# Substitutions in a nanobody directed at a DUF1917 protein

A loop tyrosine stood out in the site on the target, a DUF1917 domain-containing protein from Ktedonobacter racemifer. Side chains from both the framework and CDR2 of the starting binder, a 117-residue nanobody (VHH), gathered around it.

Target sequence: MKEELIQYGASYDGVWSWALAEKQEGTSRTGKWMFWPKSEGAIPIWRTICELTRSHQLGIQAKMRVEKRDETDALLICVYTRDSEDVEDLQRIVDILREKVPPHYFLLYKEDTMKRRNADRRLCKWCVYPNQRTIHVDS

Starting binder: QVQLQESGGGLVEAGGSLRLSCLGSGLTSSGNPIGWFRQAPGKEREFVASIVLSSGGTNYADSVKGRFTISRDNAKNTVYLQMSSLKPEDTAVYYCAGMDRNYQAVWGQGTQVTVSS

Backbone model:
């Protein structure tokens, strides 16, 4: 599994497999949609994200953890976006994720500039519920 | 293991009130959102209301604003949906949904709410 997740990415940094959309740059307000596939089924999901990212159908880049971090059976995928306030672009990406990836995952959005002062990993700007496309405030 | 159990559904006349409960065992993480959804026959499941357990922040669908109130009792691991001024179009199976420690969606079994005219 780990080796396949790395193979589908454009690069590997020792923790993350990365997919890149060439010549894409973010604003000062970059952020990411996050979801957590289980190890089972992770490979086809990551392959899809990589293909969509390289073809400029998603965000500016994406990354995926290639190993479980702790006792959980969940592997974080981040789909980076150009601007956390560009709701039209955020919605476009959500719509593609709901079409191309199993729709039963929560999608949580976090700004890259948000600091984790109390190690609270759940402070997010936006949320999309399973099988829904509507973006809600999650703060 | 996170488990959600809805209760409080039933038959009520239009204009009436009903309180749904969602008992959530294993929901201990701060910032974890809990939401109510509903599904009428032949329709897709739609968002109704949500609450962030740590902050108490709430969101409502436009169709229920001013009529429904979501609240929490963290000591009892319970989220409530107080429904008032009920209309026949509120008839649906109501589900609560949350996220477990692995960020996976957890749904309750649903509770039927029927609003007669």
């Amino acid at each position: 599994m780990k080796e396949e997740l790395i193979q589908y990415g454009a690069s590997y940094d020792g923790v993350w497999s990365w997919a890149l959309a060439e010549k894409q740059e973010g604003t000062s307000r970059t952020g990411k949609w996050m979801f957590w596939p289980k190890s089972e089924g992770a490979i086809p999901i990551w392959r899809t994200i990589c293909e969509l990212t390289r073809s400029h159908q998603l965000g500016i880049q994406a990354k995926m953890r290639v190993e479980k971090r702790d006792e959980t059976d969940a592997l974080l995928i981040c789909v980076y976006t150009r601007d956390s306030e560009d709701v039209e672009d955020l919605q476009r990406i959500v719509d593609i994720l709901r079409e191309k990836v199993p729709p039963h995952y929560f999608l949580l959005y976090k700004e890259d500039t948000m600091k984790r002062r109390n190690a609270d990993r759940r402070l997010c700007k936006w949320c999309v519920y399973p099988n829904q496309r509507t973006i809600h405030v999650d703060s | 293991q996170v488990q959600l159990q809805e209760s409080g559904g039933g038959l009520v006349e239009a204009g009436g009130s009903l309180r749904l409960s969602c008992l959530g065992s294993g929901l201990t993480s701060s910032g974890n959102p809990i939401g109510w959804f509903r599904q009428a026959p032949g329709k897709e499941r739609e968002f109704v209301a949500s609450i962030v357990l740590s902050s108490g922040g709430t969101n409502y669908a436009d169709s229920v604003k001013g009529r429904f109130t979501i609240s929490r009792d963290n000591a009892k691991n319970t989220v409530y949906l107080q429904m008032s001024s009920l209309k026949p179009e509120d008839t649906a199976v109501y589900y609560c949904a949350g996220m477990d420690r692995n960020y996976q969606a957890v749904w309750g079994q649903g509770t039927q709410v029927t609003v007669s005219s």

All structures and binding effects described here, however plausible, were computed rather than measured. Numbering runs sequentially along each chain and follows no antibody scheme.

That tyrosine, target Y129, lay against binder F37, F47 and S50. Binder CDR3 covered the target's hydrophobic W36, F106 and L108, while CDR1 reached target R122. Each candidate was made from the best design so far and compared with it.

(1) N102D replaced a CDR3 asparagine that rested against target T72. With this substitution, the binder was predicted to grip the target more tightly than the starting design did. D102 stayed against T72, hydrogen-bonded to it and formed a salt bridge with target K38. The gain probably came from placing a negative charge near the lysine with little change in size. N102D was carried forward.

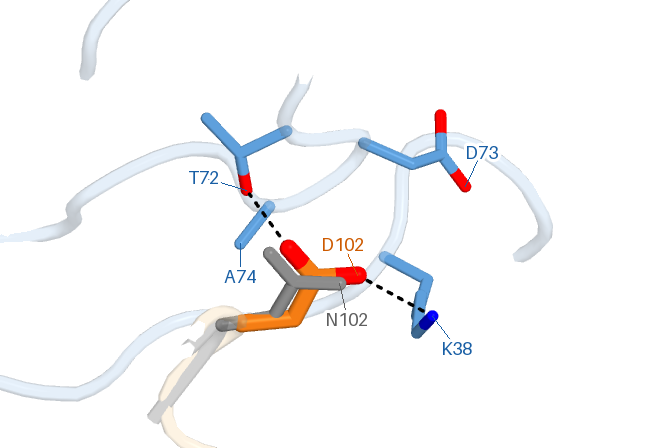
N102D with target K38, T72, D73 and A74, showing the old side chain in gray, the new one in orange and target residues in blue. Only one of the repeated predictions is pictured each time, with dashes for its possible hydrogen bonds; the text counts only contacts that most of the models share.

(2) G31N added a side chain to a CDR1 glycine that only grazed target R122. The substitution was expected to leave affinity intact. N31 came no closer to engaging R122, and the backbone hydrogen bond from binder R45 to target Q132 was lost. The amide apparently added nothing useful and was not kept.

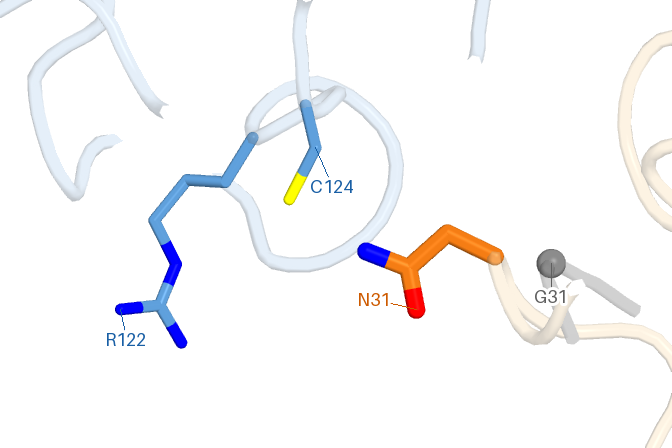
G31N with target R122 and C124.

(3) Y103D removed a CDR3 ring that lay against target W36 and R121. Taken on its own, it appeared to disfavor predicted binding strongly. The candidate could not be placed reliably on the target, so its contacts were unknown. A short, charged side chain was presumably a poor replacement for an aromatic surface beside tryptophan. Y103 was retained.

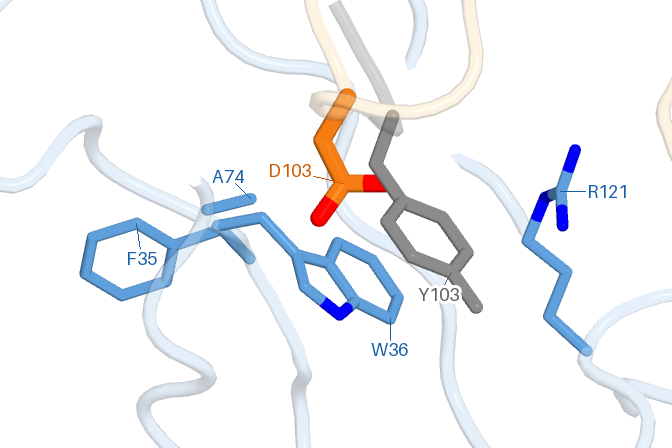
Y103D laid onto the earlier design's pose, with target F35, W36, A74 and R121.

(4) S30R, G31D, N32S and P33R changed CDR1 together. Binder S30 had hydrogen-bonded to target R122, and N32 to target R121. G31 had skimmed R122, and P33 had made only marginal contact with target F106, C127, Y129 and D138. The set amounted to a large upgrade to predicted binding. R33 lay against F106, L108 and Y129 of the target and formed a salt bridge with D138, while D31 paired with R122. R30 merely brushed target D120, and S32 had no stable partner. Arginine plausibly suited position 33 because its long stem could cross hydrophobic surface while its tip met an acid, although no substitution was tested alone. All four were carried forward.

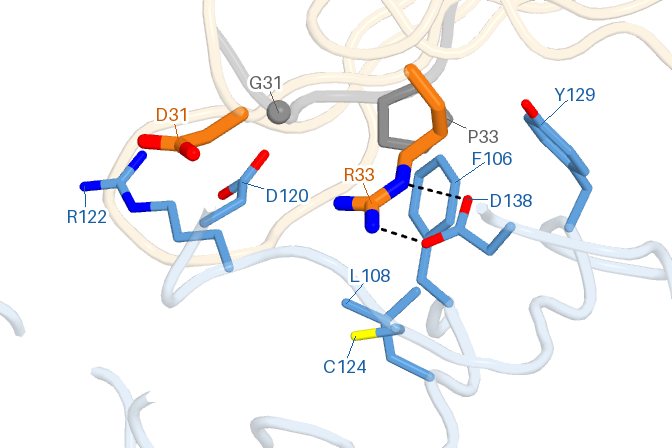
P33R and G31D with target F106, L108, R122, Y129 and D138.

(5) A105D put an acid in place of a CDR3 alanine nestled against target F106 and P130. The computed result for binding was a large loss relative to the best design so far. The binder shifted, leaving D105 against target K38 instead. Binder F37 and R45 lost target Q132, and R33 left Y129, although binder N59 and M99 gained contacts with Y129 and F37 with P130. A carboxylate was probably too large and polar for the alanine's niche, and the candidate was dropped.

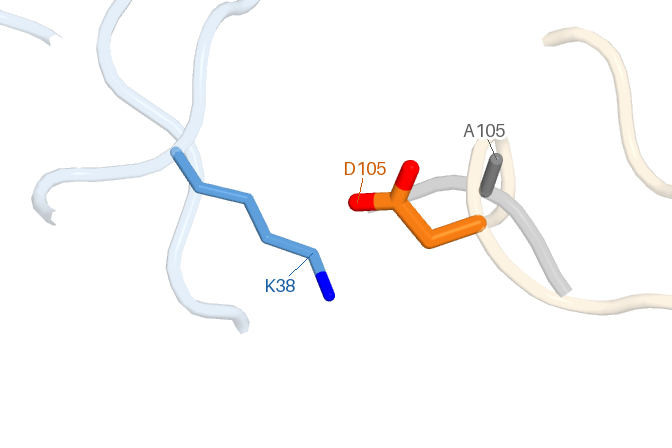
A105D with target K38, the old binder laid onto the new pose.

(6) G57D altered a CDR2 glycine at the fringe of target S139. Once it was made, the binder was predicted to hold the target more loosely. D57 still made little contact with S139, and binder N59 lost its hydrogen bond to the backbone of target V137. The loop may have needed glycine's flexibility, or the acid may have been unwelcome near target D138. G57 stayed.

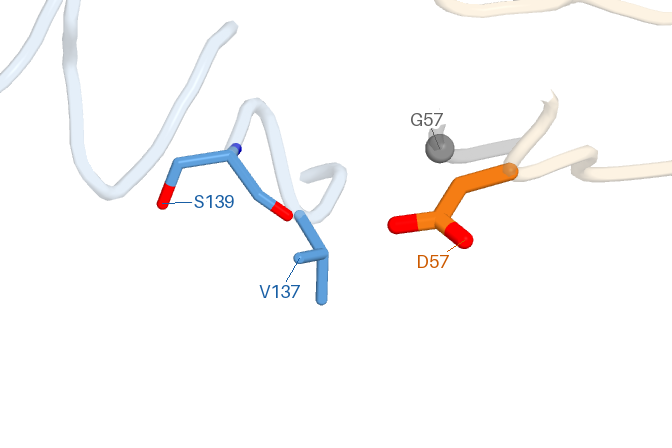
G57D with target V137 and S139.

(7) S32N restored the original asparagine at a CDR1 position where serine had no lasting target contact. It was expected to raise affinity. N32 lay against target R122 and hydrogen-bonded to its backbone, while binder D31 lost its salt bridge to that residue. Binder D102 gained a hydrogen bond to the backbone of target D73 but packed less against T72. The longer amide probably reached a partner that serine could not. This candidate became the best design so far.

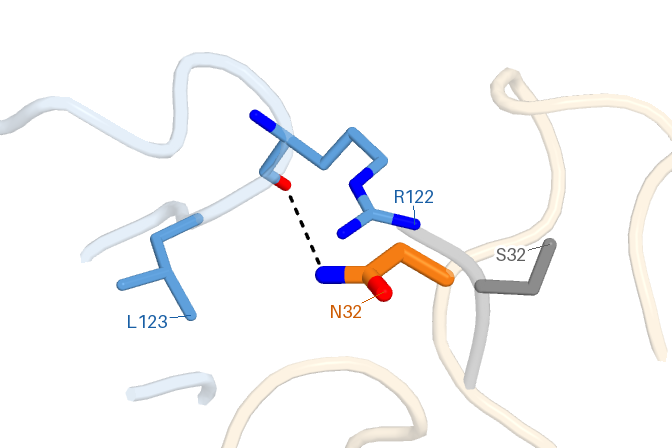
S32N with target R122 and L123.

(8) M99W enlarged a CDR3 methionine seated on target F106 and L108. By itself, it appeared to work strongly against modelled binding. W99 kept those partners and also reached target W36, but binder N32 lost its hydrogen bond to the R122 backbone. The rigid ring may have crowded its neighbors enough to outweigh the added hydrophobic contact. M99 was retained.

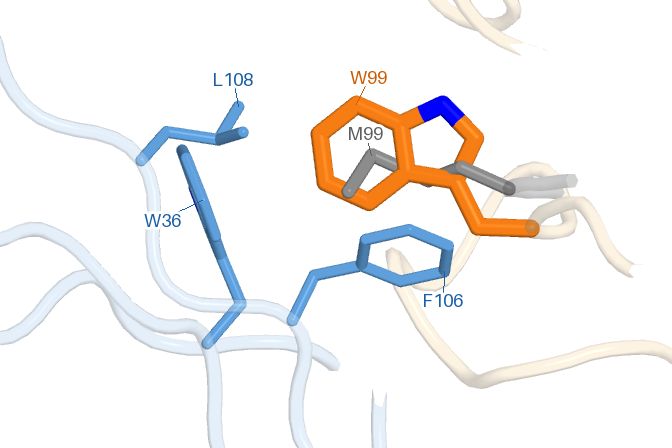
M99W with target W36, F106 and L108.

(9) I34V trimmed a CDR1 isoleucine that scarcely met target Y129. It was best regarded as neutral for predicted binding. V34 remained just as peripheral, and binder R33 gained a hydrogen bond to the backbone of target R122. A similar branched, nonpolar side chain probably filled the same role. The best design so far was unchanged.

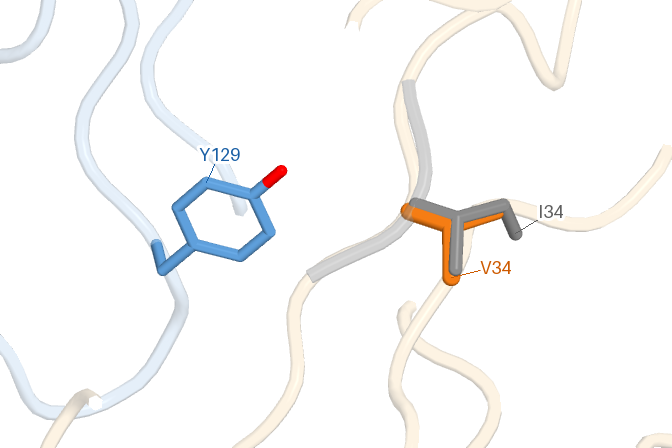
I34V with target Y129.

(10) I34Y placed an aromatic ring at the same position, on the margin of target Y129. When binding was modelled, the result was a loss relative to the best design so far. Y34 made no better contact with Y129. Binder R33 came away from that tyrosine and binder S54 lost its hydrogen bond to target D120, although R33 bonded to the R122 backbone and D102 settled against T72. Position 34 usually faces the nanobody core, so extra bulk may have displaced nearby loops where valine did not. I34 was kept.

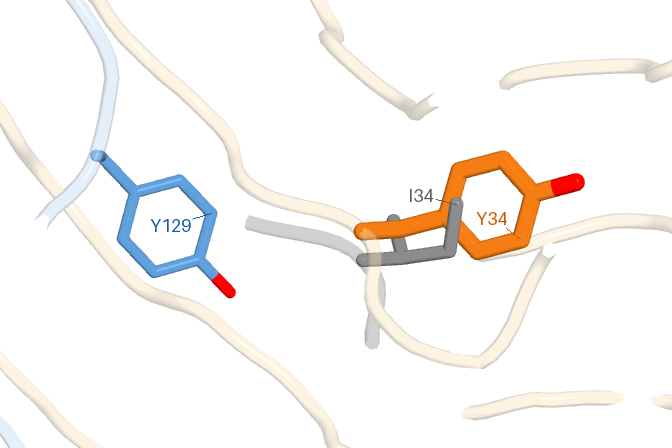
I34Y with target Y129.

(11) R33L, V52H, N59S and D102T spanned all three CDRs. Binder R33 had covered target F106, L108, C127 and Y129 and paired with D138, which V52 also touched. N59 had engaged target H136 and V137, and D102 had hydrogen-bonded to T72 and D73. With these substitutions, the predicted grip was far looser. L33 kept only C127 and Y129, H52 met target L123 and D138, S59 hydrogen-bonded to H136, and T102 rested on T72 and A74. Binder N32 and S54 also lost their partners. Removing the charges at 33 and 102 was a likely cause, but the effects could not be separated. None was carried forward.

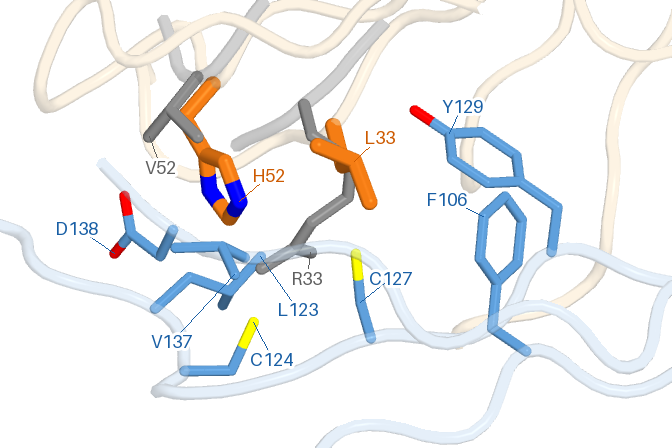
R33L and V52H with target F106, L123, C127, Y129 and D138.

(12) V52S exchanged the CDR2 valine lying against target D138 for a small polar residue. It was expected to lower affinity. S52 hardly reached D138, binder N32 let go of target R122, and binder S54 lost its bond to D120. New packing by binder F47 on Y129 and D102 on T72 did not compensate. Valine's compact bulk may have helped seat the adjacent loops, and it was retained.

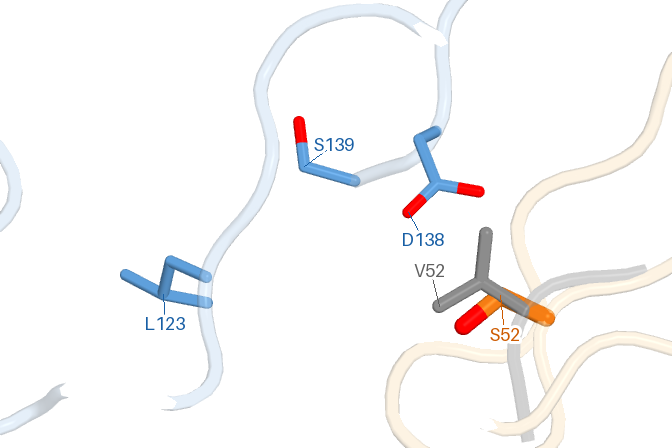
V52S with target L123, D138 and S139.

(13) S55R lengthened a CDR2 serine in glancing contact with target L123 and S139. Taken alone, it appeared binding-neutral in the predictions. R55 lay along L123, and binder G57 gained a backbone-to-backbone hydrogen bond with S139. These peripheral contacts perhaps only repaid the cost of ordering a flexible side chain. The substitution was not adopted.

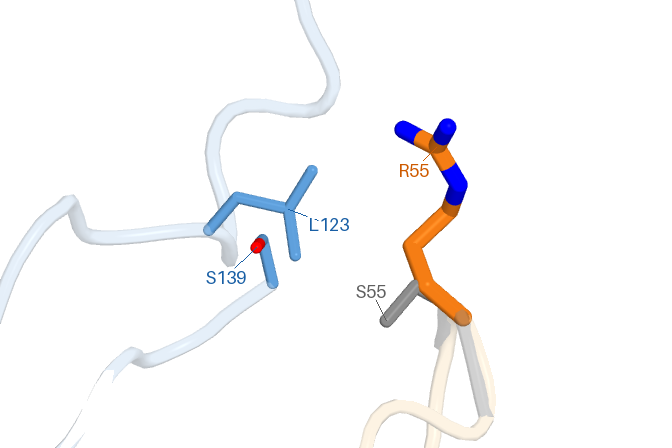
S55R with target L123 and S139.

(14) R33K, I34F, A97H and Y103D were made together. Binder R33 had linked the target's hydrophobic patch to D138, I34 and A97 had brushed Y129, and Y103 had leaned on W36. The combination represented a severe downgrade to predicted binding. No dependable arrangement of the complex emerged, so no new contacts could be assigned. Y103D had behaved similarly alone and could have been sufficient, which left the effects of the others unresolved. The candidate was discarded.

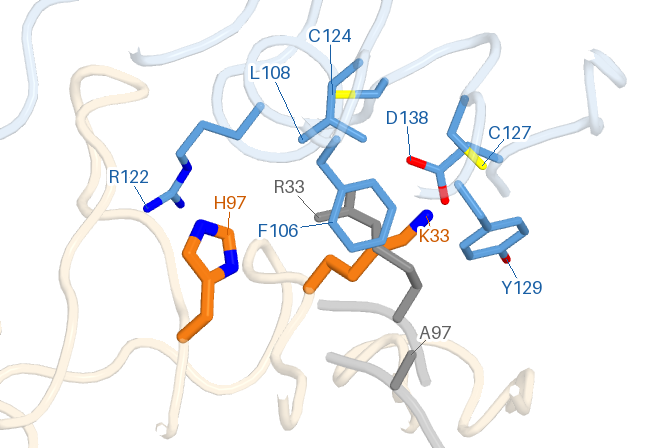
R33K and A97H with target F106, L108, C127, Y129 and D138.

(15) R33L, S50I, V52H and G98M formed the next candidate. Binder R33 had stretched across target F106, L108, C127 and Y129 to D138, while S50 had touched Y129, V52 had touched D138 and G98 had grazed F106. Computed binding showed a large loss against the best design so far. In a shifted pose, L33 kept only F106, I50 stayed on Y129 and M98 remained marginal. H52 hydrogen-bonded to D138 and reached S139, but binder N32 lost target R122. As in candidate 11, leucine's shorter reach and lack of charge offered an explanation, though V52H was present both times. The set was rejected.

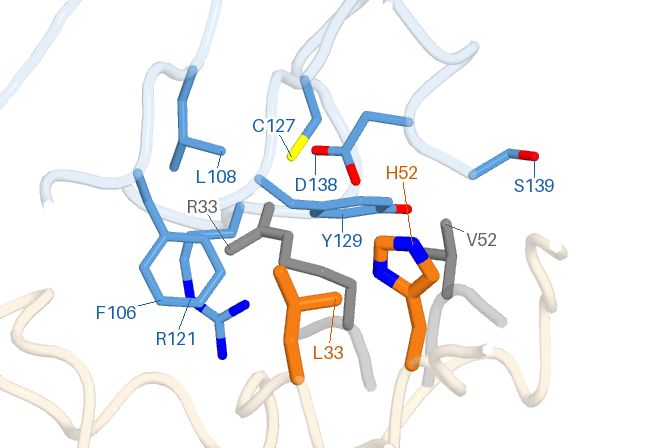
R33L and V52H with target F106, L108, Y129, D138 and S139.

(16) R30K kept the positive charge of a CDR1 arginine that hydrogen-bonded to the backbone of target D70. Once it was made, the binder was predicted to grip about as tightly as before. K30 only skirted target D120 and R122. Binder N32 and R33 gained hydrogen bonds to the target backbone, while binder R45, S54 and N59 lost hydrogen bonds of their own. These changes may have balanced, and the D70 contact seemed dispensable. R30 stayed.

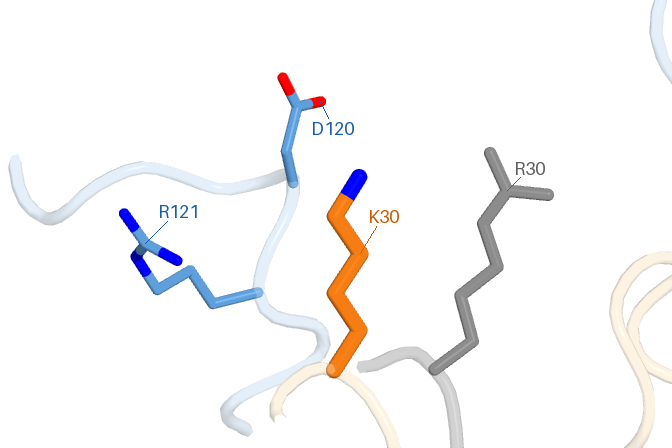
R30K with target D120 and R121, the old binder laid onto the new pose.

(17) M99R introduced a charge where methionine rested on target F106 and L108. It was expected to lower affinity sharply. R99 still touched both residues, but binder R33 no longer did, and binder N32 lost its hydrogen bond to target R122. Contacts gained by binder F47, N59 and D102 did not make up for this. Like tryptophan, arginine probably overfilled the space, and it may also have repelled R33. It was not kept.

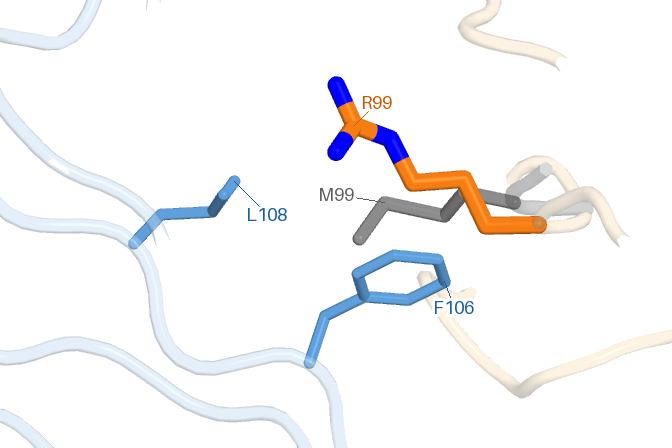
M99R with target F106 and L108.

The best design overall was candidate 7, which was predicted to bind far better than the start and had a confidently modelled interface. It carried S30R, G31D, P33R and N102D, with position 32 returned to asparagine.

Final binder: QVQLQESGGGLVEAGGSLRLSCLGSGLTSRDNRIGWFRQAPGKEREFVASIVLSSGGTNYADSVKGRFTISRDNAKNTVYLQMSSLKPEDTAVYYCAGMDRDYQAVWGQGTQVTVSS

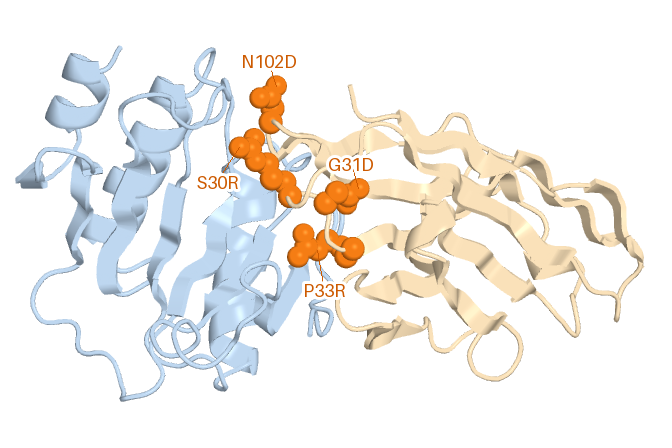
The final complex, with the target in pale blue, the binder in pale orange and side chains that differ from the start as orange spheres.

The predictions favored a binder that covered the target's hydrophobic W36, F106, L108 and P130 with closely fitting side chains: a flexible methionine at 99, an aromatic ring at 103 and a small alanine at 105. Binder F37 and S50 flanked target Y129. Arginine at 33 appeared to link this surface to target D138, although it was only ever changed alongside other positions. Around that center, the predictions favored aspartate at 102 near target K38, T72 and D73, asparagine at 32 against target R122, valine at 52 and glycine at 57.

Binder positions 30, 31 and 55 seemed more tolerant, and position 34 accepted valine as well as isoleucine. The predictions argued against acids at 57, 103 and 105, bulkier or charged residues at 99, tyrosine at 34 and serine at 52. In the models, an added contact was often of little value when established ones nearby were disturbed.